# Minibinder mutations at the surface of a zinicin-like metallopeptidase

The target was a zinicin-like metallopeptidase from Eubacteriales.

Target sequence: MNAFPDEERFTQILTECADELPDGLFDQLNLGIHVSPMVRTSEASQPQQALYVLGEYRKDAMGRSIVIYYGSFARLFSHLSEEALRSRMRETLRHELRHHLEHQGGEYDLEWEDHLQMEEYRARLQKK

Starting binder: GFKLIDSSPLMKIYKSEEGYLLGLRLYGEVQYVFAKDDREFIKKAIESLMLMDKADRDEEAARQ

The predicted pose of the binder on its target:
């Protein structure tokens, strides 16, 4: 059987996928993009039906990162050509990047709401 | 005018005093999306990623 790419080759493919996009979309992803060898299953998995997690966006006190689960890809996509595998990896990376951007959008929305509240407060104080 | 501030094979980002332009390579052509400020830029970037995924799927299906 043709072998599934090893972790090193998988990481190179993922790097190529990330390089398709401008660096600025990854701003504030300070902990970076990581490849994990683990097989990750969803909390929704049943004993007889594993639901695999391919990627994850993490945000905590240390910062923000994306993890791509090599083990999960190997379980789900061992039958694909490298071209088709790259397409699935690209989709997964972009899905996690969308979560990152959505969180940044939420931070902009919160800052905007705070700004408006302060302008309203100042306007009330300067009613003369 | 708009000045190129970031670039990649699939997306270029331009900035001016009026806002941002995102140049997207979709279906073999470049399409442009305007965003007036940072908030709108984020929303347009998210939408652009979704459009790029759709374009990739459409092109994959056409090769079948």
């Amino acid at each position: 059987m043709n072998a599934f790419p090893d972790e090193e080759r998988f990481t190179q493919i993922l790097t190529e996928c990330a390089d398709e996009l401008p660096d600025g979309l990854f701003d504030q992803l300070n902990l970076g993009i990581h490849v994990s060898p683990m097989v990750r299953t969803s909390e929704a998995s049943q004993p007889q039906q594993a639901l695999y997690v391919l990627g994850e966006y993490r945000k905590d006190a240390m910062g923000r990162s994306i993890v791509i689960y090599y083990g999960s890809f190997a379980r789900l996509f061992s039958h694909l050509s490298e071209e088709a595998l790259r397409s699935r990896m690209r989709e997964t990376l972009r899905h996690e990047l969308r979560h990152h951007l959505e969180h940044q959008g939420g931070e902009y929305d919160l800052e905007w709401e705070d700004h408006l509240q302060m302008e309203e407060y100042r306007a009330r104080l300067q009613k003369k | 005018g708009f000045k190129l501030i970031d670039s990649s094979p699939l997306m270029k980002i331009y900035k001016s005093e009026e806002g941002y332009l995102l140049g997207l390579r979709l279906y073999g052509e470049v399409q442009y999306v305007f965003a007036k400020d940072d908030r709108e830029f984020i929303k347009k970037a998210i939408e652009s990623l979704m459009l790029m995924d759709k374009a990739d799927r459409d092109e994959e299906a056409a090769r079948q």

All structures and binding effects here were computed, and none should be taken as a measurement.

## The inner face of the binder helix

The variant p.Ile42Leu/p.Leu49Arg/p.Glu60Asn ranked far lower than the starting design, its parent, and had no reliable pose. Along the binder helix, Ile42 had packed against the target's Leu101 and Tyr108, Leu49 against Leu21, Arg94, Leu97 and Arg98, and Glu60 had paired with Arg88. Another positive charge among those leucines and arginines was a plausible culprit, though not tested alone.

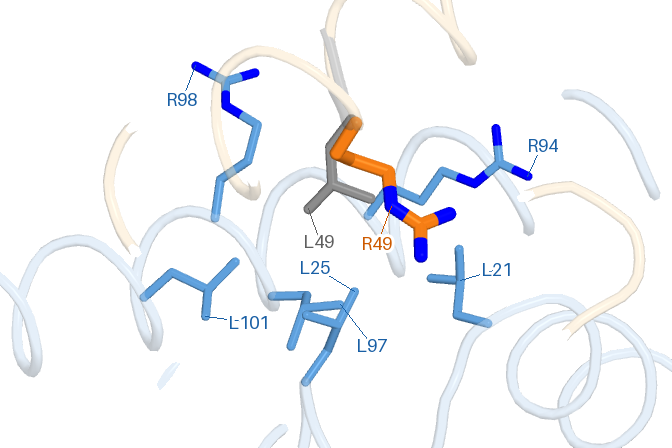
Binder p.Leu49Arg laid onto the parent's pose near target Leu21, Arg94, Leu97 and Arg98, with the old side chain gray, the new one orange and target residues blue. Each close-up shows one of several predicted models, with close polar atoms joined by dashes; the discussion ignores those that don't recur across predictions.

On its own, p.Ile42Gln was predicted to bind far worse, again without a dependable pose. A polar amide probably made a poor substitute for hydrocarbon against the target's Leu101 and Tyr108.

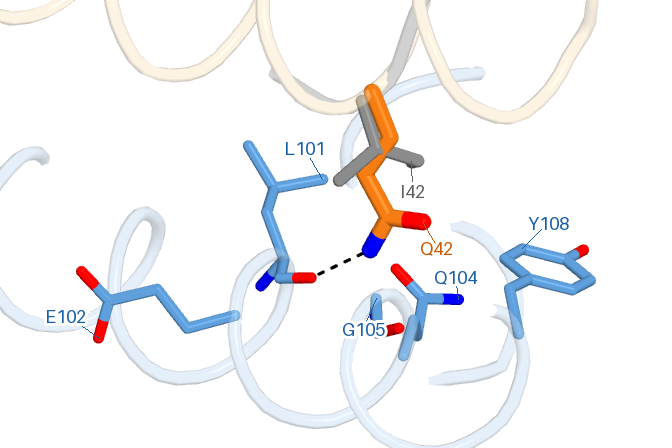
Binder p.Ile42Gln near target Leu101 and Tyr108.

With p.Gln31Glu/p.Lys44Tyr/p.Met50Lys, the design ranked higher and became the parent. Strand position 31 and helix position 44 had no persistent target contact before or after, and Lys50 lay against the target's Arg98 as methionine had. These contacts did not explain the gain.

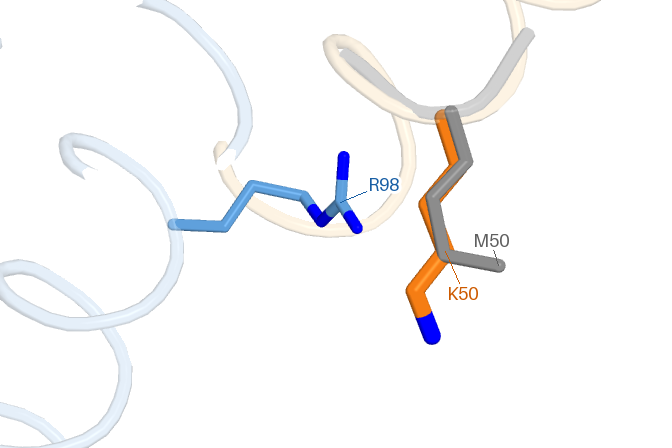
Binder p.Met50Lys beside target Arg98.

The combination p.Leu10Phe/p.Leu49Lys/p.Glu60Asp ranked far lower and could not be placed with confidence. It enlarged a loop residue beside the target's Glu20 and shortened the acid that had reached Arg88. It also put positive charge into Leu49's partly hydrophobic site again, a possible cause.

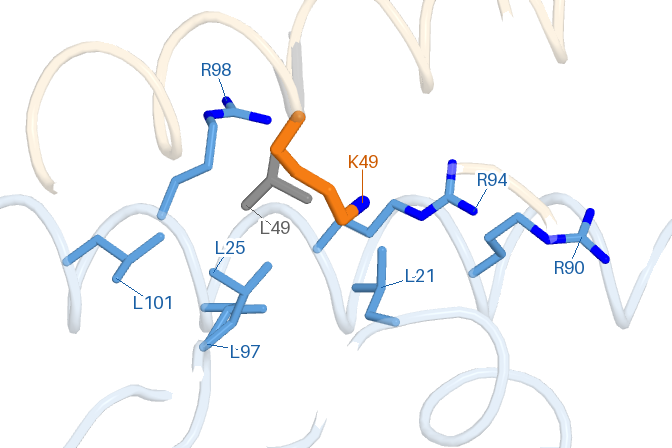
Binder p.Leu49Lys laid onto the parent's pose near target Leu21, Arg94, Leu97 and Arg98.

## The strand edge and the neighboring helix

Predicted binding was far worse for p.Ser8Ile/p.Ala45Phe/p.Lys50Tyr, whose pose was uncertain. Ser8, on the binder's first strand, had hydrogen-bonded to the backbone of target Glu20, which an isoleucine side chain cannot do. The helix also gained aromatic rings where Ala45 had grazed the target's Leu25 and Leu101 and Lys50 had met Arg98, so crowding may have contributed.

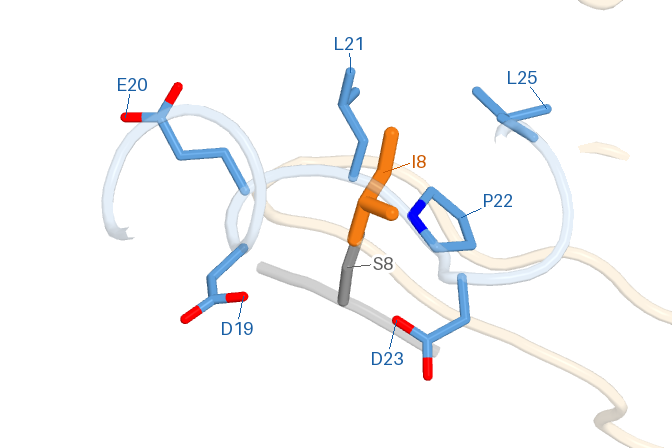
Binder p.Ser8Ile laid onto the parent's pose near target Glu20, Leu21 and Pro22.

Next, p.Ser8Leu/p.Met11Val/p.Leu49Trp ranked far lower, with no trustworthy pose. It removed the Ser8 hydroxyl, shortened the second-strand residue resting on the target's Pro22 and Leu25, and put a large ring at position 49. Any of these could have spoiled the fit.

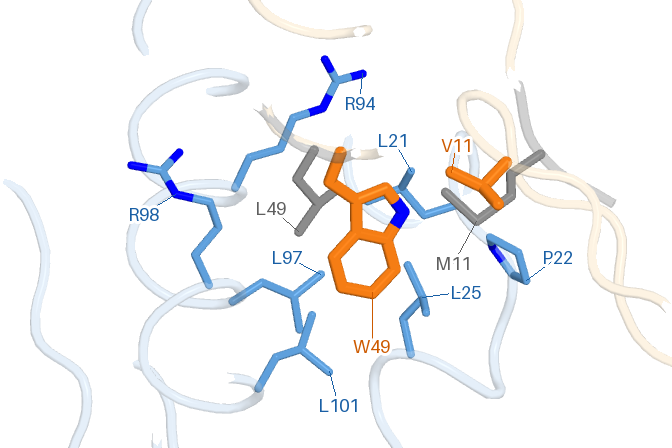
Binder p.Leu49Trp and p.Met11Val laid onto the parent's pose near target Leu21, Pro22, Leu25 and Leu97.

The variant p.Met11Ile/p.Ile42Val/p.Asp53Glu was predicted to bind far worse. Ile11 kept the target's Pro22 but lost Leu25, and Val42 lost Gly105. On the helix, Asp53 had bridged to target Arg94 and Arg98, whereas Glu53 held only Arg98. Binder Leu10 also lost its backbone hydrogen bond to target Glu20. Even conservative swaps apparently loosened the fit when combined.

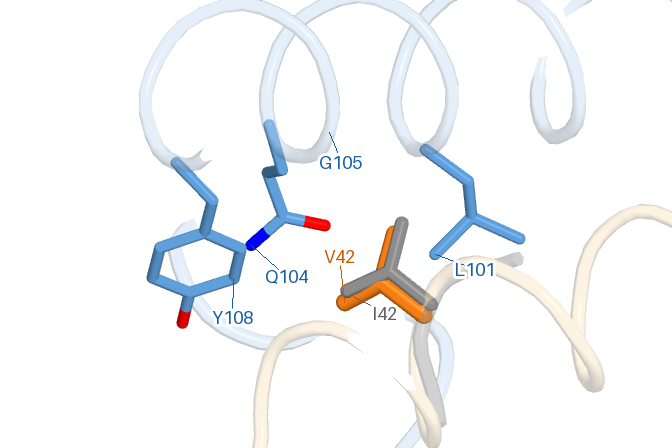
Binder p.Ile42Val near target Leu101, Gln104, Gly105 and Tyr108.

A far lower ranking followed p.Pro9Asn/p.Asp53Asn/p.Glu60Pro. In the loop, Asn9 only brushed the target's Glu20, where proline had packed. Neutral Asn53 lay against target Glu91 and Arg94 without salt bridges, and Pro60 gave up the pairing with Arg88. Lost charge complementarity was a likely factor, and proline may also have disturbed the helix.

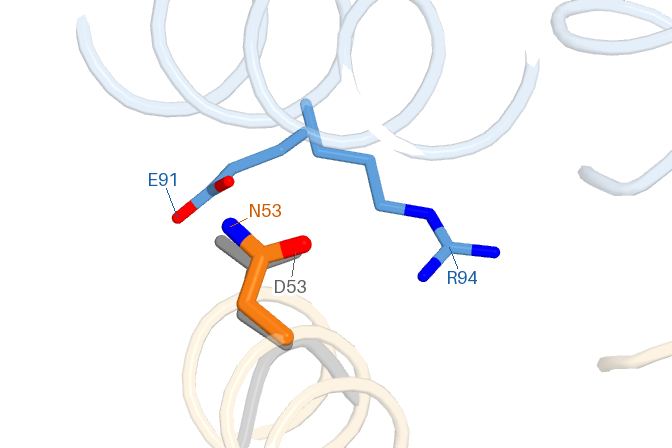
Binder p.Asp53Asn near target Glu91 and Arg94, with the old binder laid onto the new pose.

The single mutation p.Leu10Thr was predicted to bind better and was carried forward. Thr10 kept the backbone-to-backbone hydrogen bond with target Glu20 and added a side-chain bond to that same backbone. Leucine had offered only packing there, so the hydroxyl probably secured the loop. Elsewhere, binder Arg57 gained packing on target Glu91, while binder Met52 drew away from Leu21.

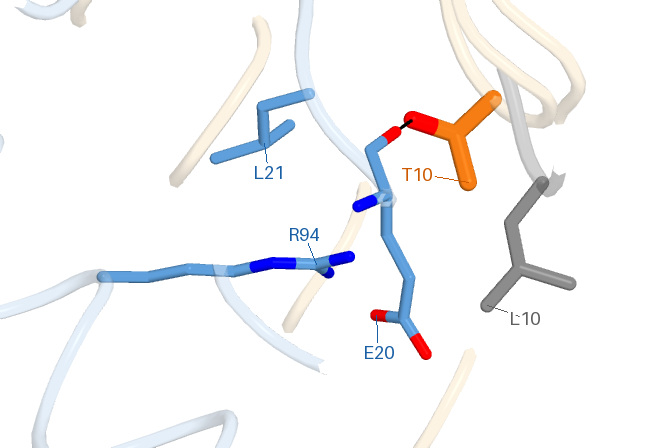
Binder p.Leu10Thr near target Glu20 and Leu21.

## The binder helix and the target's C-terminal region

The variant p.Tyr32Phe/p.Ile42Leu/p.Lys50Phe ranked lower than the new parent. Strand residue 32, previously without lasting contact, gained a backbone hydrogen bond to target Gln126 and packing on Lys128. However, Leu42 lost the target's Leu101 and Phe50 scarcely reached Arg98, losses that may have outweighed the additions.

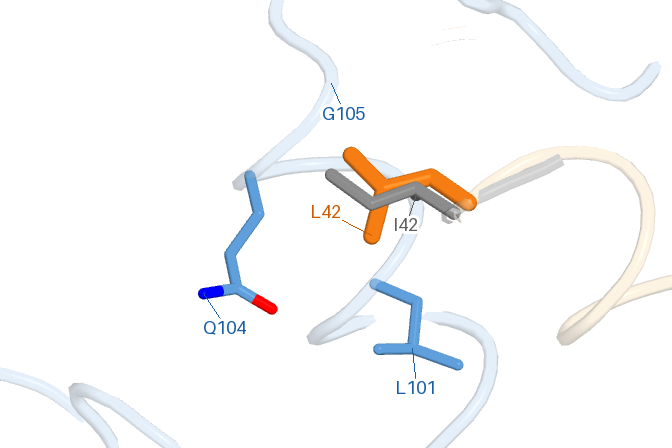
Binder p.Ile42Leu near target Leu101 and Gln104.

For p.Ile42Leu/p.Glu47Arg/p.Arg57Asn, predicted binding was far worse. This time Leu42 retained the target's Leu101 and Gln104, and helix position 47 had no steady partner either way. Asn57 traded a salt bridge with target Glu91 for a hydrogen bond, and binder Thr10 lost its backbone-to-backbone bond with Glu20. Those weakened polar links offered a possible explanation.

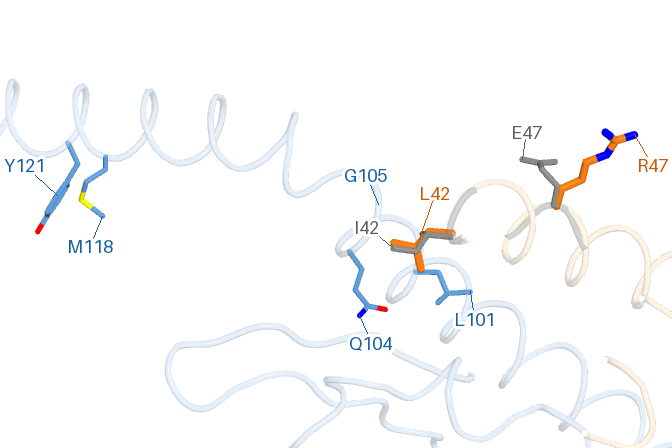
Binder p.Ile42Leu and p.Glu47Arg near target Leu101, Gln104, Met118 and Tyr121.

Taken alone, p.Tyr32Phe ranked about level with the parent and was not kept. Neither ring touched the target consistently. The hydroxyl seemed dispensable, which pointed to positions 42 and 50 for the earlier drop that involved this mutation.

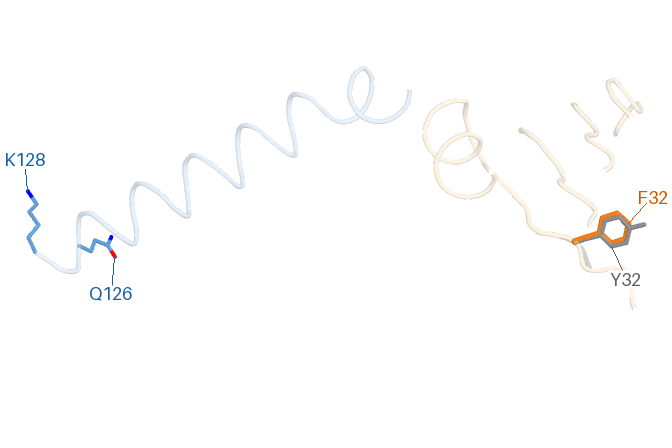
Binder p.Tyr32Phe near target Gln126 and Lys128.

The variant p.Gly1Met/p.Met52Leu/p.Lys54Glu ranked higher and took over as parent. Position 1 remained away from the target. On the helix, Leu52 packed against target Arg94, which methionine had only grazed, although binder Leu49 lost that contact. Glu54 formed a salt bridge with target Arg122 and a hydrogen bond with Gln126, where lysine had found no partner. Binder Glu31 and Tyr32 also engaged target Arg124. A better charge match to this basic region plausibly helped, but no mutation could take sole credit.

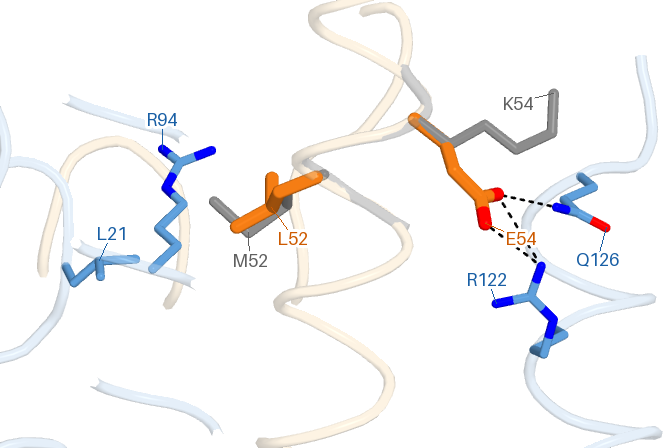
Binder p.Met52Leu and p.Lys54Glu near target Arg94, Arg122 and Gln126.

## Small and charged residues along the helix

By itself, p.Ala45Tyr was predicted to bind far worse and left no credible pose. Alanine's light contact with the target's Leu25 and Leu101 might have suggested room to fill. This result, consistent with the earlier Phe45 variant, suggested too little space for a ring.

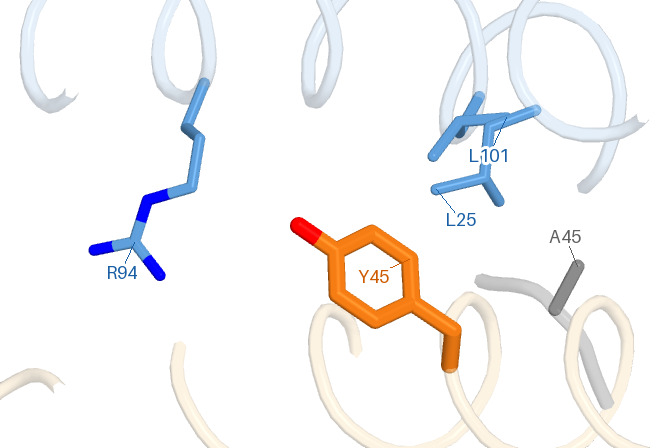
Binder p.Ala45Tyr near target Leu25 and Leu101.

The set p.Ile13Tyr/p.Arg39Gln/p.Asp53Ser ranked far lower. Strand residue 13 still packed on the target's Pro22. Early in the helix, Arg39 had packed on target Tyr108, bonded to the Asp109 backbone and paired with Asp114, but glutamine merely skimmed Gly105. Ser53 lost the bridges to target Arg94 and Arg98. Removing these charged anchors probably drove the decline.

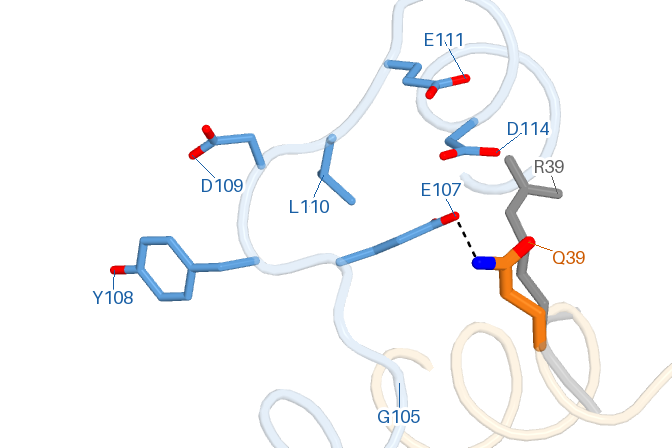
Binder p.Arg39Gln near target Gly105, Tyr108, Asp109 and Asp114.

Predicted binding was also far worse for p.Thr10Asn/p.Glu47Arg/p.Lys50Asp, which lacked a reliable pose. In this parent, Glu47 packed on the target's Tyr121 and paired with Arg122, so arginine may have introduced repulsion. The variant also replaced Thr10's hydroxyl and the long side chain lying on target Arg98, leaving the cause unresolved.

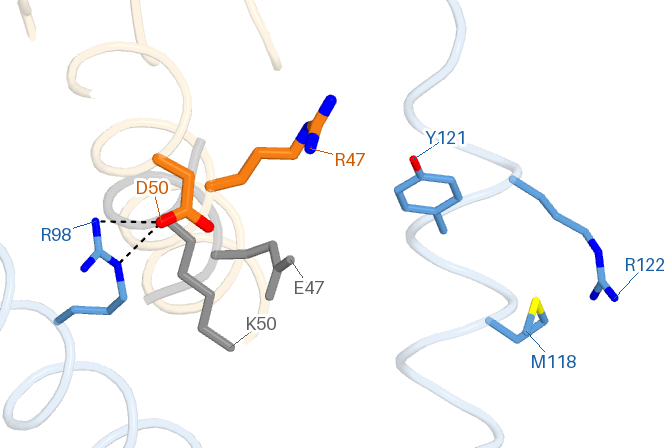
Binder p.Glu47Arg and p.Lys50Asp near target Arg98, Tyr121 and Arg122.

The lone mutation p.Leu52Gly ranked lower. Packing at this position against target Arg94 nearly vanished, and binder Asp53 and Asp56 lost their salt bridges to it, although Leu49 regained contact. Leucine may have held the arginine in place for those acids, and glycine may also have made the helix less stable.

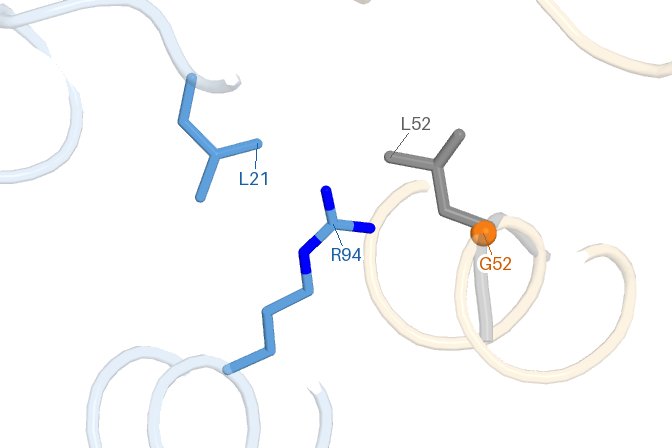
Binder p.Leu52Gly near target Leu21 and Arg94.

The variant p.Leu24Ala/p.Glu47Arg/p.Asp53Thr was predicted to bind far worse. Strand residue 24 lost its faint contact with the target's Tyr121 and Leu125, Arg47 no longer engaged Tyr121 or Arg122, and Thr53 could not replace the bridges to Arg94 and Arg98. Binder Glu31 also let go of target Arg124. Once again, the drop plausibly reflected lost pairing with arginines.

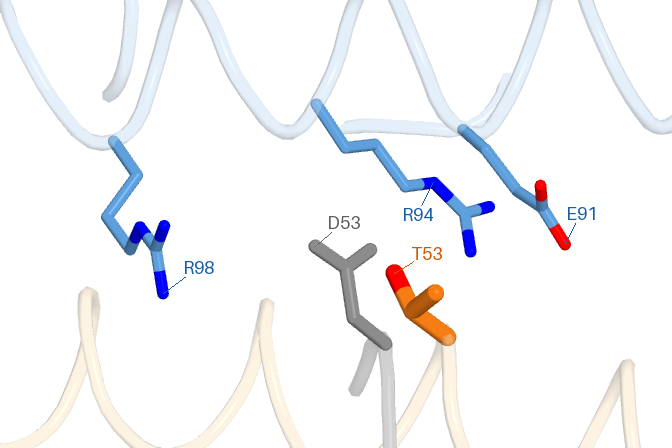
Binder p.Asp53Thr near target Glu91, Arg94 and Arg98.

## The whole interface

The best design carried p.Gly1Met/p.Leu10Thr/p.Gln31Glu/p.Lys44Tyr/p.Met50Lys/p.Met52Leu/p.Lys54Glu. It ranked far higher than the starting binder and had a confidently predicted interface.

Final binder: MFKLIDSSPTMKIYKSEEGYLLGLRLYGEVEYVFAKDDREFIKYAIESLKLLDEADRDEEAARQ

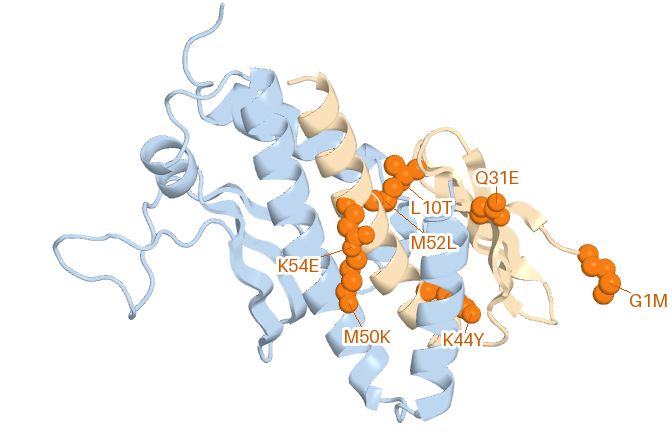
The final complex, with the target pale blue, the binder pale orange and side chains that differ from the start as orange spheres.

The predictions favored hydroxyls at binder positions 8 and 10 to bond with the backbone of target Glu20, and Met11 to cover Pro22 and Leu25. On the helix, they favored aliphatic Ile42 against the target's Leu101, Leu49 against Leu21 and Leu97, Leu52 against Arg94, and a small Ala45. Single mutations supported the choices at 10, 42, 45 and 52; the others rested on combined variants and contacts.

Around that core, the models favored acids facing the target's arginines: Asp53 and Asp56 at Arg94, with Asp53 also reaching Arg98, Glu47 and Glu54 at Arg122, Glu31 at Arg124, and Glu60 at Arg88. Binder Arg39 and Arg57 suited the target's Asp114 and Glu91, while Lys50 packed on Arg98 despite their like charges.

The predictions argued most directly against a polar amide at 42, an aromatic ring at 45 and glycine at 52. More tentatively, they disfavored positive charge or bulk at 49, arginine at 47 and any replacement of Asp53.